# One Binder Surface, Position by Position: Mutants Against a DUF2226 Domain

Target, a DUF2226 domain-containing protein from Methanothermobacter: MYMVVVFRGGPHRFHEFEEFVDDAGGLVIRKDVFSVNRGSYFLRNELRVLCVVPEAEEEKLKRTARRIKGEVERVSPGPETSEILMACLEVYDTLASTESWIEGEDLPFEGKVLERMVETELLESRKQGGSTQYRLKRD

Starting binder, a 93-residue minibinder: HRKKYKRSSRFKAFLKKLGGVGSAIFGEDEEEPSDKAKALIDAFMEAYDESEEFREEFDRLMEENKGKSLRTIIKLALKLLITYLLDKFLFGN

This is the structural model for those sequences.
């Protein structure tokens, strides 16, 4: 299960937050940068960053944000948008699978479906010890 | 007039490939696509039909990533759709 969050903070050490999101299996969707007047004639950049992150990571995400002087707010899109978003993330997560060769019998797909996926160049296959193994085709 | 916009042959070909991947992932019979696979396809069609920005970004993504795997193309297109779907919340604050 995923949640949608908005990060707000300065750009200093933001790469630490971005790295955490990637490591947690999330996505940084959009980063907006805008200038704010912090008193004197100097302008400071502020970030507003839209992310999708697993719900289980919420407390770690909040701690990571606080460590870099930022904050996160969880937001809820409407139910129709959430349904489509979850479908997108399910496909995205499947396509981000490990690069290991997997036995066809260990995959949750029928053999004819696996061969169609090979034909479309989504998967590649090899023969190993009398069985067929599959993995996601590399660039 | 919305009827002036045509879906490109490149976009139509992408939708067919996405449909095949969606059917495989959502565990469906190829003759009866799931509600999830259909919703995803419909969301892409709606975004393409309604947003010039989405069309332009999709065409650019396809051109810049010519020759890359279907996996890569679908991942980038999904990120674009997610961005389109969630953009309202950034502007609503």
């Amino acid at each position: 299960m995923y949640m949608v969050v908005v990060f707000r903070g300065g750009p200093h050490r933001f790469h630490e937050f971005e790295e955490f999101v990637d490591d947690a299996g999330g996505l940084v969707i959009r980063k907006d940068v805008f200038s704010v007047n912090r008193g004197s004639y100097f302008l400071r950049n502020e970030l507003r960053v839209l992310c999708v992150v697993p719900e289980a990571e919420e407390e770690k995400l909040k701690r990571t944000a606080r460590r870099i002087k930022g904050e996160v707010e969880r937001v809820s899109p409407g139910p129709e948008t959430s349904e489509i978003l979850m479908a997108c993330l399910e496909v995205y997560d499947t396509l981000a699978s490990t690069e290991s060769w997997i036995e066809g019998e260990d995959l949750p797909f029928e053999g004819k479906v696996l061969e169609r996926m090979v034909e479309t160049e989504l998967l590649e296959s090899r023969k190993q010890g009398g069985s067929t193994q599959y993995r996601l085709k590399r660039d | 007039h919305r009827k002036k916009y045509k879906r490109s042959s490149r976009f139509k070909a992408f939708l067919k490939k996405l449909g095949g991947v969606g059917s495989a992932i959502f565990g469906e019979d190829e003759e009866e696509p799931s509600d999830k696979a259909k919703a995803l396809i419909d969301a892409f069609m709606e975004a393409y039909d309604e947003s010039e920005e989405f069309r332009e970004e999709f065409d650019r993504l396809m051109e810049e990533n010519k020759g890359k795997s279907l996996r890569t193309i679908i991942k980038l297109a999904l990120k674009l759709l997610i961005t389109y779907l969630l953009d309202k919340f950034l502007f609503g604050n």

Every complex here is generated by a model, and every binding effect is predicted by scoring that modelled interface; nothing is measured.

## The site

The target offers a long greasy helix face, running from I84 through L85, A87, C88, V91 and Y92 to L95, with E90 as a negative charge along it. Beside it lie M117 on a second helix and the nearby residues F109 and L122. Strand residues V4, I29 and L50 form another hydrophobic patch, next to the positive charge of R30. Loop residues S76 and P77 sit at one edge, and the chain ends in the acidic D139.

The starting binder covers this surface mostly with helices 1, 2 and 4. From helix 1, V21, A24, I25 and F26 face the target. Helix 2 adds L40 and a salt bridge from K36 to E90. Helix 4 contributes the most, with L78, I82 and L86 in the greasy parts and D87 paired with R30.

Each mutant below is compared with the reference, meaning the best design so far. A mutant that is predicted to bind better becomes the new reference, and its mutations are carried forward; otherwise the reference stays as it is.

## N93Q

What happens when binder residue N93, in the loop at the end of the chain, becomes Q? In the reference, N93 has no lasting contact with the target.

Prediction: the mutation is tolerated, with binding about level, and the reference keeps N93. Q93 finds no lasting contact either. A24 loses its touch on target F109, but that shift makes no clear difference. Swapping one polar side chain for another away from the interface probably changes little.

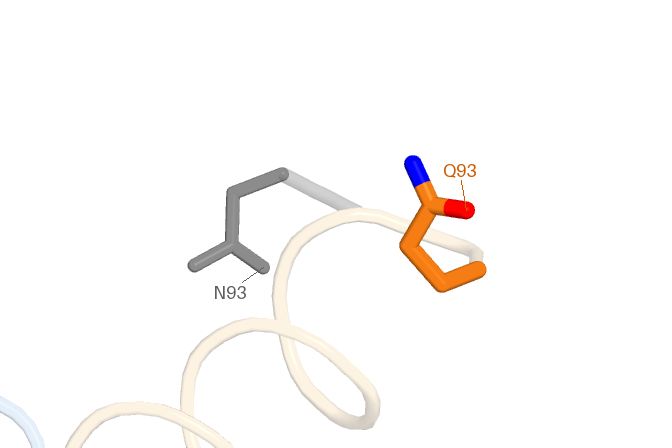
N93Q on the binder, with the old side chain in gray and the new one in orange; target residues would be blue, but none is close enough to be drawn. Here and below, any dashes link polar atoms that lie close in one sampled model; the discussion ignores those that don't recur across predictions.

## R71L

Can a greasy side chain stand in for a charged one at R71, on helix 4? R71 hydrogen-bonds to the backbone of target L95, lies against L95 and L136, and forms a salt bridge with E99.

Prediction: the mutant is expected to bind about as well as the reference, which keeps R71. L71 still rests on L95 and L136, but it cannot replace the hydrogen bond or the salt bridge. Hydrogen bonds from S69 and T72 to target D139 disappear too. These losses would suggest a penalty, so the contacts do not explain the level result.

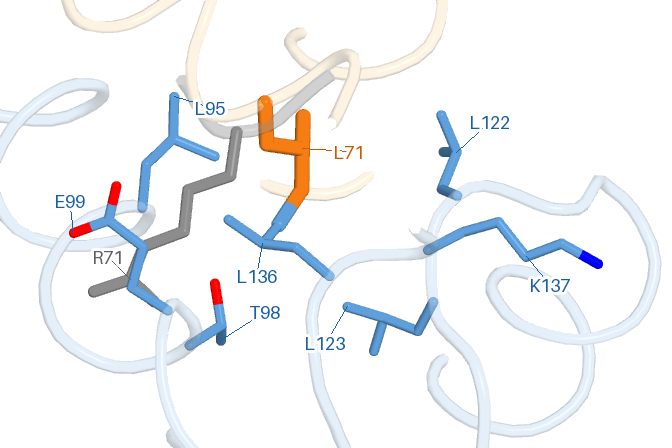
R71L on the binder, near target residues L95, T98, E99, L122, L123, L136 and K137.

## K79W

How does the complex respond to a large aromatic ring at K79? This helix 4 residue only grazes target V28 in the reference.

Prediction: the mutation is damaging, and K79 stays. W79 does gain a contact with target I29. Elsewhere, A24 loses F109, L40 loses C88, and R71 loses its hydrogen bond to the backbone of L95. The likely reason is size: the bulky ring may gain its own contact at the expense of its neighbors'.

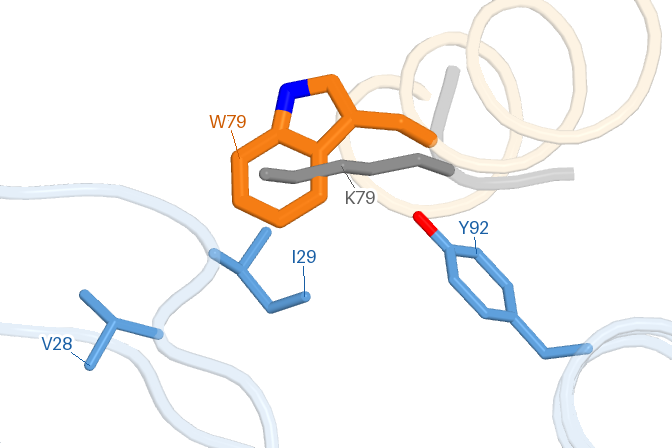
K79W on the binder, near target residues V28, I29 and Y92.

## L40A, L90M, F91G

What if three hydrophobic positions change together? L40 on helix 2 rests on target C88. On helix 4, L90 sits against L50 and F91 lies against R30.

Prediction: the combination is strongly destabilizing for the modelled complex, and none of the three mutations is kept. The model finds no reliable placement for the altered side chains, so there are no new contacts to read. L40A and F91G both remove hydrophobic bulk, which may contribute, but the trio cannot be split into individual effects.

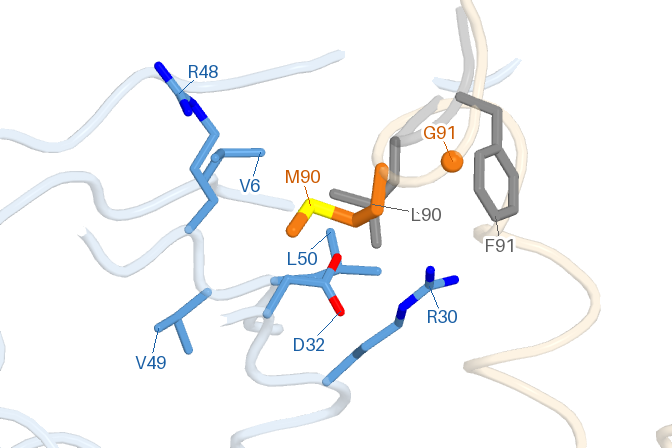
L90M and F91G on the binder, near target residues V6, R30, D32, R48, V49 and L50.

## I82Q

Does a polar amide suit the place held by I82? This helix 4 residue nestles among target I29, L85 and C88.

Prediction: the modelled interaction gets weaker, and the reference keeps I82. Q82 holds all three neighbors and adds both packing and a hydrogen bond with Y92. K36 also gains packing on E90, and F91 on R48. Against that, A24 loses F109, L40 loses C88, and R71 loses its bond to the L95 backbone. A polar group in a mostly greasy pocket is a plausible cause, one that a single new hydrogen bond does not offset.

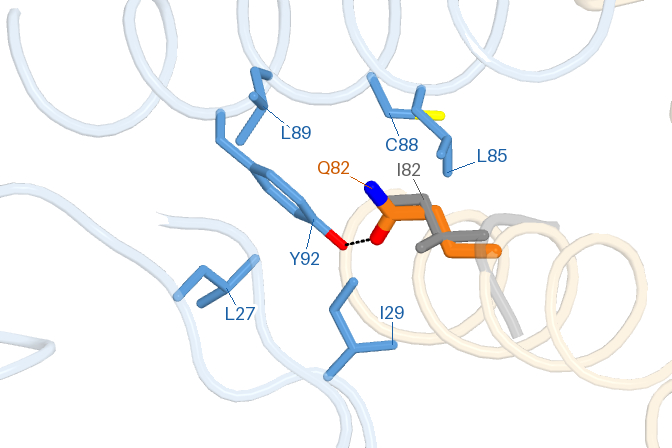
I82Q on the binder, near target residues L27, I29, L85, C88, L89 and Y92.

## E30D, L70Y, D87F

How does the interface take three scattered changes? E30, in a loop, has no lasting contact. L70, on helix 4, sits against target L122, and D87, further along that helix, forms a salt bridge with R30.

Prediction: the set is tolerated, with no clear gain or loss, and the reference is unchanged. D30 comes just within reach of K112, and Y70 merely brushes E121. F87 gives up the salt bridge but lies against R30 instead. An aromatic ring can pack well on an arginine, which may soften the loss of charge pairing, though the separate effects stay hidden.

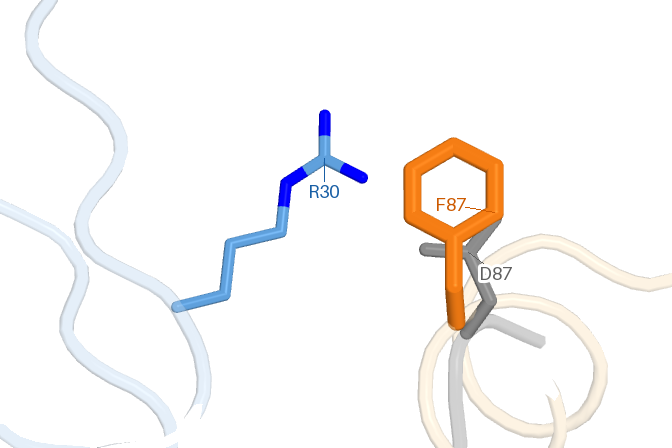
D87F on the binder, near target residue R30.

## I82E

What does a negative charge do at I82, the helix 4 residue set among target I29, L85 and C88?

Prediction: the mutant is expected to bind worse, so I82 remains. E82 keeps L85 and C88, loses I29, and gains packing and a hydrogen bond with Y92. A24, L40 and R71 again lose their contacts with F109, C88 and the L95 backbone. Charge is poorly matched to hydrophobic surroundings, which probably outweighs the new bond, much as the polar Q82 seems to suffer.

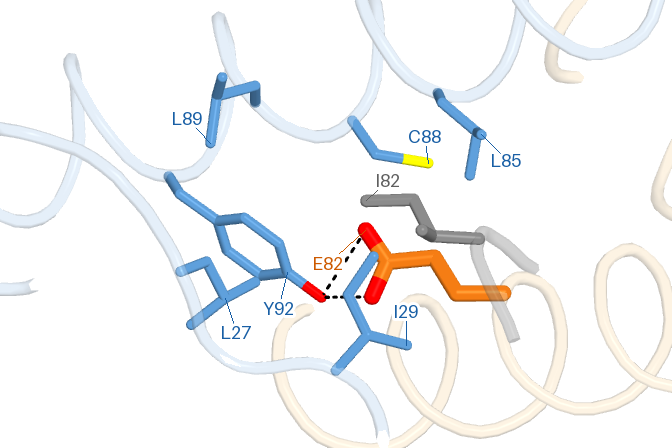
I82E on the binder, near target residues L27, I29, L85, C88, L89 and Y92.

## S69Q

Is there room for a longer polar side chain at S69? This loop residue hydrogen-bonds to target D139 through both its backbone and its side chain.

Prediction: the mutation destabilizes the complex, and S69 is retained. The model gives Q69 no dependable position, so the fate of the D139 bonds cannot be read. Since Q is also polar, its greater size is the likelier problem.

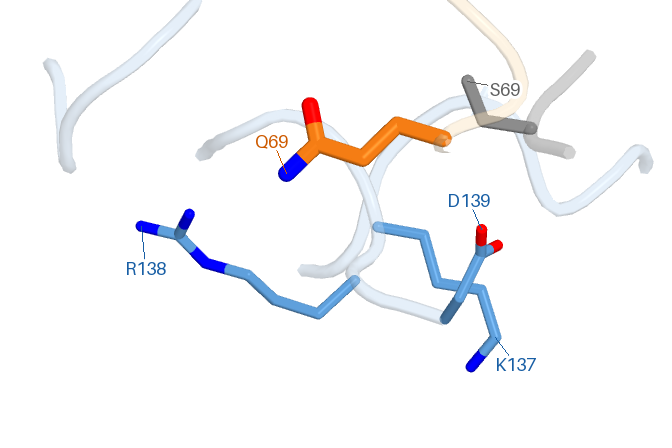
S69Q on the binder, near target residues K137, R138 and D139.

## A24F

What follows when the small A24 becomes a large aromatic residue? On helix 1, A24 touches target F109 and M117.

Prediction: the mutation is advantageous, and A24F is carried forward in a new reference. F24 reaches L107, L123 and L136 while keeping M117, though it no longer rests on F109. K75 gains A96, and F26 loses A87. The bigger hydrophobic side chain probably fills space that alanine leaves open.

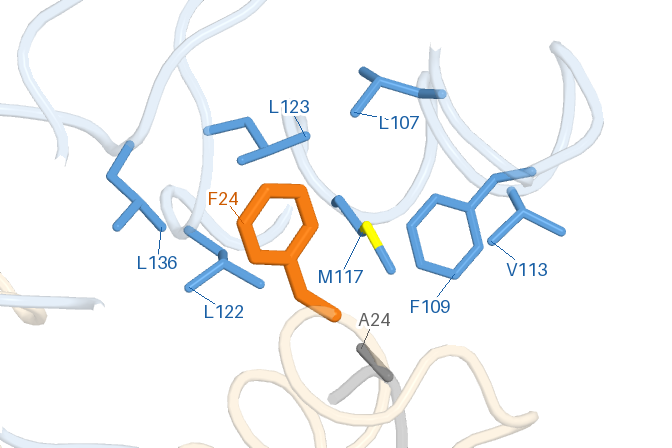
A24F on the binder, near target residues L107, F109, V113, M117, L122, L123 and L136.

## K36V, R71K, L78N

Can the interface absorb one change on helix 2 and two on helix 4? K36 lies along target E90 and pairs with its charge. R71 bonds to the L95 backbone, rests on L95, and forms a salt bridge with E99, though it also sits near the like charge of R138. L78 packs among C88, V91 and Y92.

Prediction: the mutant is expected to bind far worse, and all three original residues stay. No trustworthy placement emerges for V36, K71 or N78. Two of the mutations run against their surroundings, since K36V removes a charge facing E90 and L78N puts a polar group among greasy residues. Either could matter, but the combination does not say which.

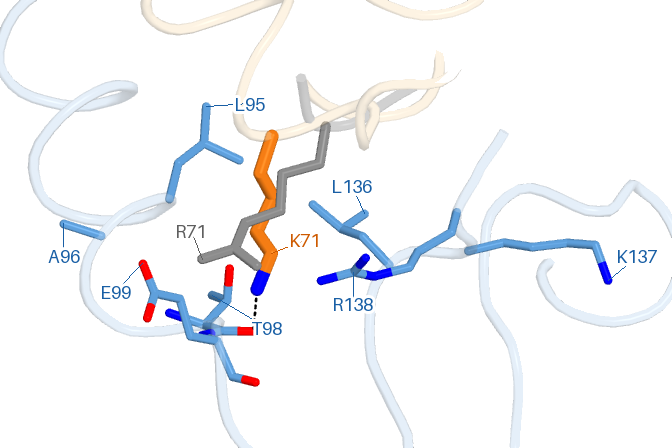
R71K on the binder, near target residues L95, A96, T98, E99, L136, K137 and R138.

## T83D

How does a negative charge fare at T83? This helix 4 residue rests on target I29.

Prediction: the modelled interaction gets stronger, and T83D joins A24F in the reference. D83 keeps I29 and adds both packing and a salt bridge with R30. Opposite charges attract, so the pairing with R30 is the likely source of the gain.

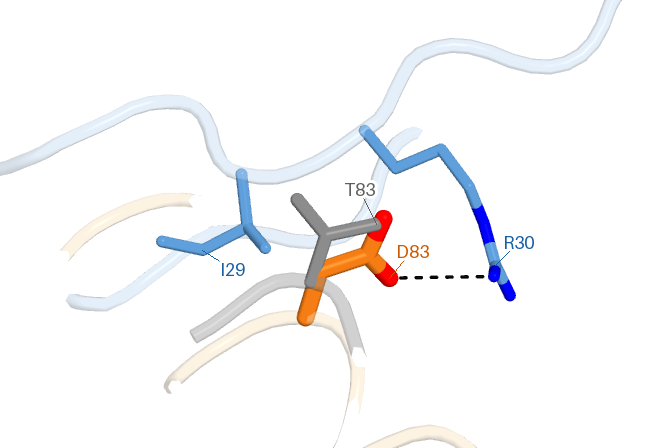
T83D on the binder, near target residues I29 and R30.

## L78P

What becomes of the contacts around L78 if proline takes its place? In helix 4, L78 touches target C88, V91 and Y92.

Prediction: the mutation is severely damaging, and L78 is kept. P78 holds only C88. I25 loses L95, L40 loses C88, and S69 loses R138, while F26 regains A87 and L86 regains P77. Proline is smaller than leucine and fits poorly within a helix, which probably explains much of the drop.

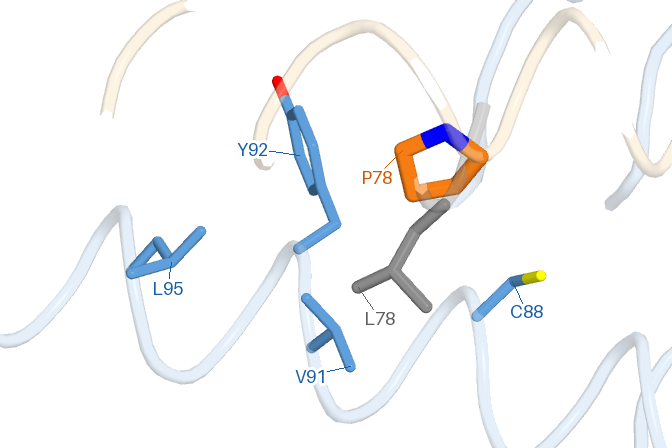
L78P on the binder, near target residues C88, V91, Y92 and L95.

## F89A

Does the interface need the ring of F89? Near the end of helix 4, F89 leans on target S76 and P77.

Prediction: the mutation stabilizes the complex, and F89A enters the reference. A89 touches P77 and T81, while L86 and L90 both gain contact with P77. Losing a bulky ring may let the neighboring leucines come closer to the loop.

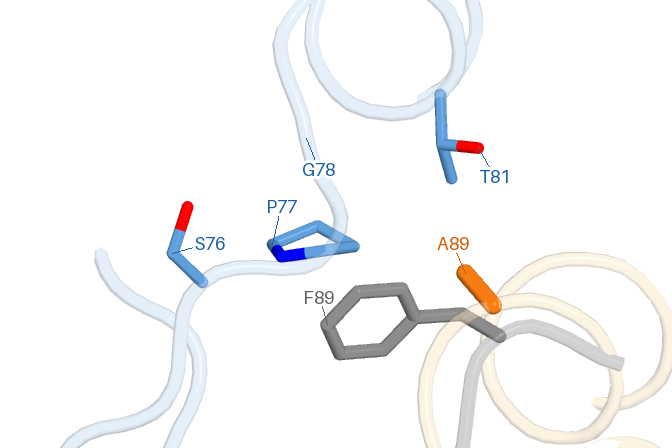
F89A on the binder, near target residues S76, P77, G78 and T81.

## E28Y, L78V, K79F

What is the effect of adding two aromatic rings and trimming a leucine? Loop residue E28 scarcely meets target F109. On helix 4, L78 packs among C88, V91 and Y92, and K79 lies along L27 and Y92.

Prediction: the trio is expected to bind worse, and the reference stays put. Y28 now lies on F109, and F79 exchanges L27 for I29 while keeping Y92. V78, however, holds only C88. F26 gains A87, but E30 loses its salt bridge with R116, and D83 loses its packing on R30. The shorter V78 may fill its pocket less well, though the blame cannot be assigned within the group.

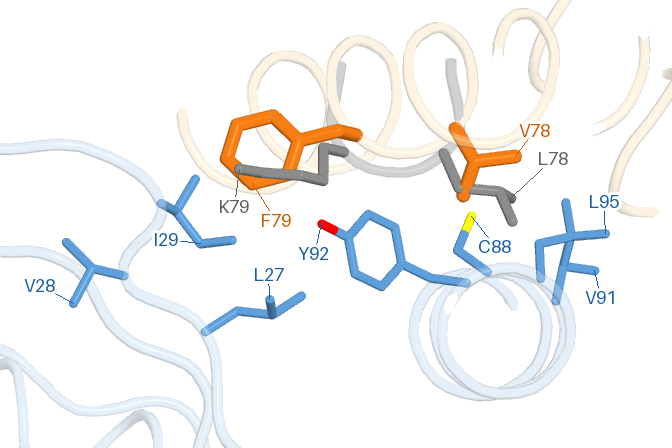
L78V and K79F on the binder, near target residues L27, V28, I29, C88, V91, Y92 and L95.

## K16E

Does reversing a charge matter at K16, a helix 1 residue with no lasting target contact?

Prediction: the mutation is tolerated, leaving binding essentially unchanged, and K16 stays in the reference. E16 makes no lasting contact either. With no target partner before or after, the charge probably has little to act on.

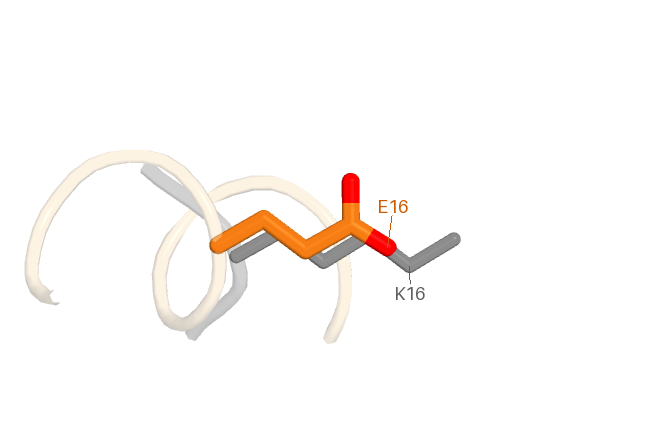
K16E on the binder, with no target residue close enough to be drawn.

## F24V, D83R, G92K

How do three changes, two of them at positions already altered, affect the reference? F24 on helix 1 sits among target L107, M117, L123 and L136. D83 on helix 4 rests on I29 and R30 and pairs with R30's charge. G92, in the final loop, has no lasting contact.

Prediction: the mutant is expected to bind worse, so F24, D83 and G92 all remain. V24 reaches only F109 and M117, R83 keeps only I29, and K92 finds nothing stable. Also lost are the E30 salt bridge with R116, K79's contact with L27 and F91's with R48. R83 brings a positive charge toward the positive R30, a plausible contributor, but the three effects are not separated.

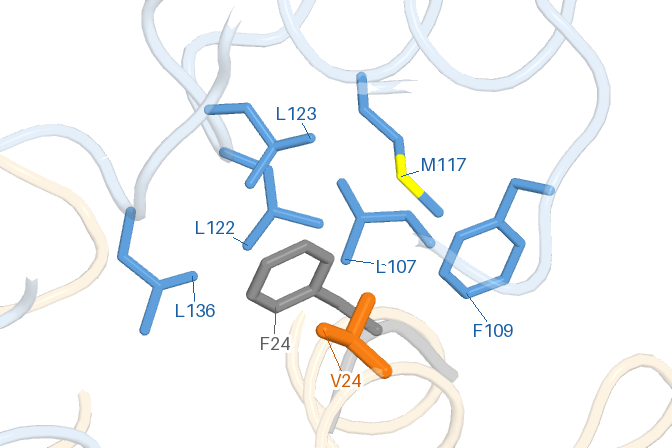
F24V on the binder, near target residues L107, F109, M117, L122, L123 and L136.

## G20V, I25V, E30P

What if two helix 1 residues and a loop residue change at once? G20 just meets target L122, I25 packs among V91, T94 and L95, and E30 forms a salt bridge with R116.

Prediction: the combination is advantageous, and all three mutations are carried forward. V20 now rests on M117 and T120. V25 keeps V91 and T94 and trades L95 for E90, while V21 picks up L95. P30 gives up the salt bridge and touches V113. Added hydrophobic contact, notably from V20, may outweigh the lost charge pair, but no single mutation can claim the gain.

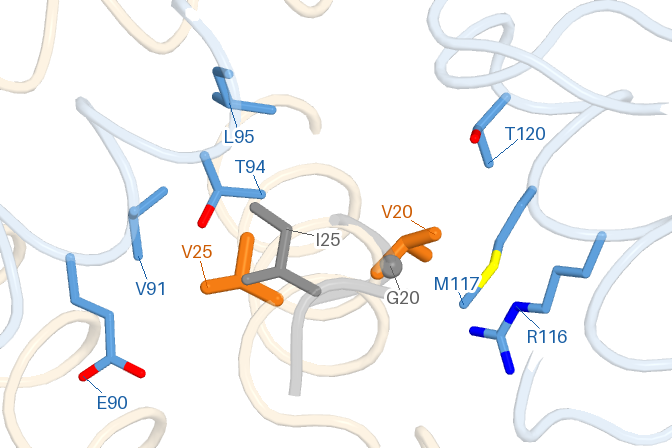
G20V and I25V on the binder, near target residues E90, V91, T94, L95, R116, M117 and T120.

## L90I

Does the shape of a greasy side chain matter at L90? Near the end of helix 4, it packs on target V75 and P77.

Prediction: the mutation is tolerated, with no clear change, and the reference keeps L90. I90 touches the same two residues. Leucine and isoleucine are equal in size and similarly hydrophobic, which fits the level result.

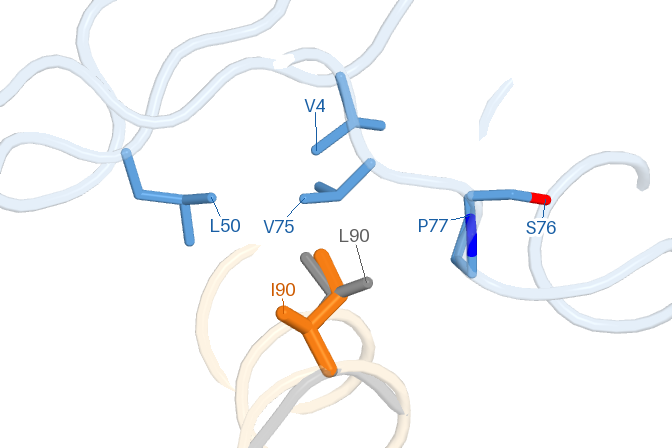
L90I on the binder, near target residues V4, L50, V75, S76 and P77.

## The final design

The overall best is the reference after G20V, I25V and E30P joined A24F, T83D and F89A. It is predicted to bind far better than the starting design, though real binding remains unknown.

Final binder: HRKKYKRSSRFKAFLKKLGVVGSFVFGEDPEEPSDKAKALIDAFMEAYDESEEFREEFDRLMEENKGKSLRTIIKLALKLLIDYLLDKALFGN

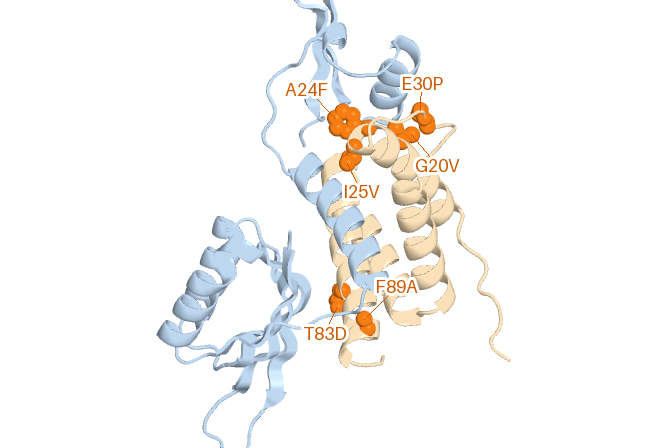
The whole final complex, with the target in pale blue, the binder in pale orange, and the side chains that differ from the start as orange spheres.

## What this target wants from a binder

The predictions favor a broad hydrophobic face with a few well-placed charges. On helix 1, position 24 favors a large aromatic: F beats A on its own, and the group containing V does worse. Valines at 20 and 25 belong to a favorable set, so their separate worth is unproven, as is that of P30.

On helix 4, the face toward target C88, V91 and Y92 favors leucine at 78. Proline there is severely damaging by itself, and V and N appear only in losing groups. Position 82 favors isoleucine, since both Q and E weaken the modelled interaction despite a new bond to Y92. Position 90 accepts L or I.

Charge is favored where the target offers a partner. D83 facing R30 is the clearest case, and K36 facing E90 looks sensible but is tested only within a group. At 71, R and L come out level, so its polar contacts should not be overvalued.

Size needs equal care. The predictions favor small residues at 89, near P77, and at 69, near D139, and they disfavor tryptophan at 79. Positions 16 and 93, away from the target, tolerate the changes tried. What to avoid, then, is polarity in the greasy pocket, proline at 78, and bulk where the neighbors already pack well.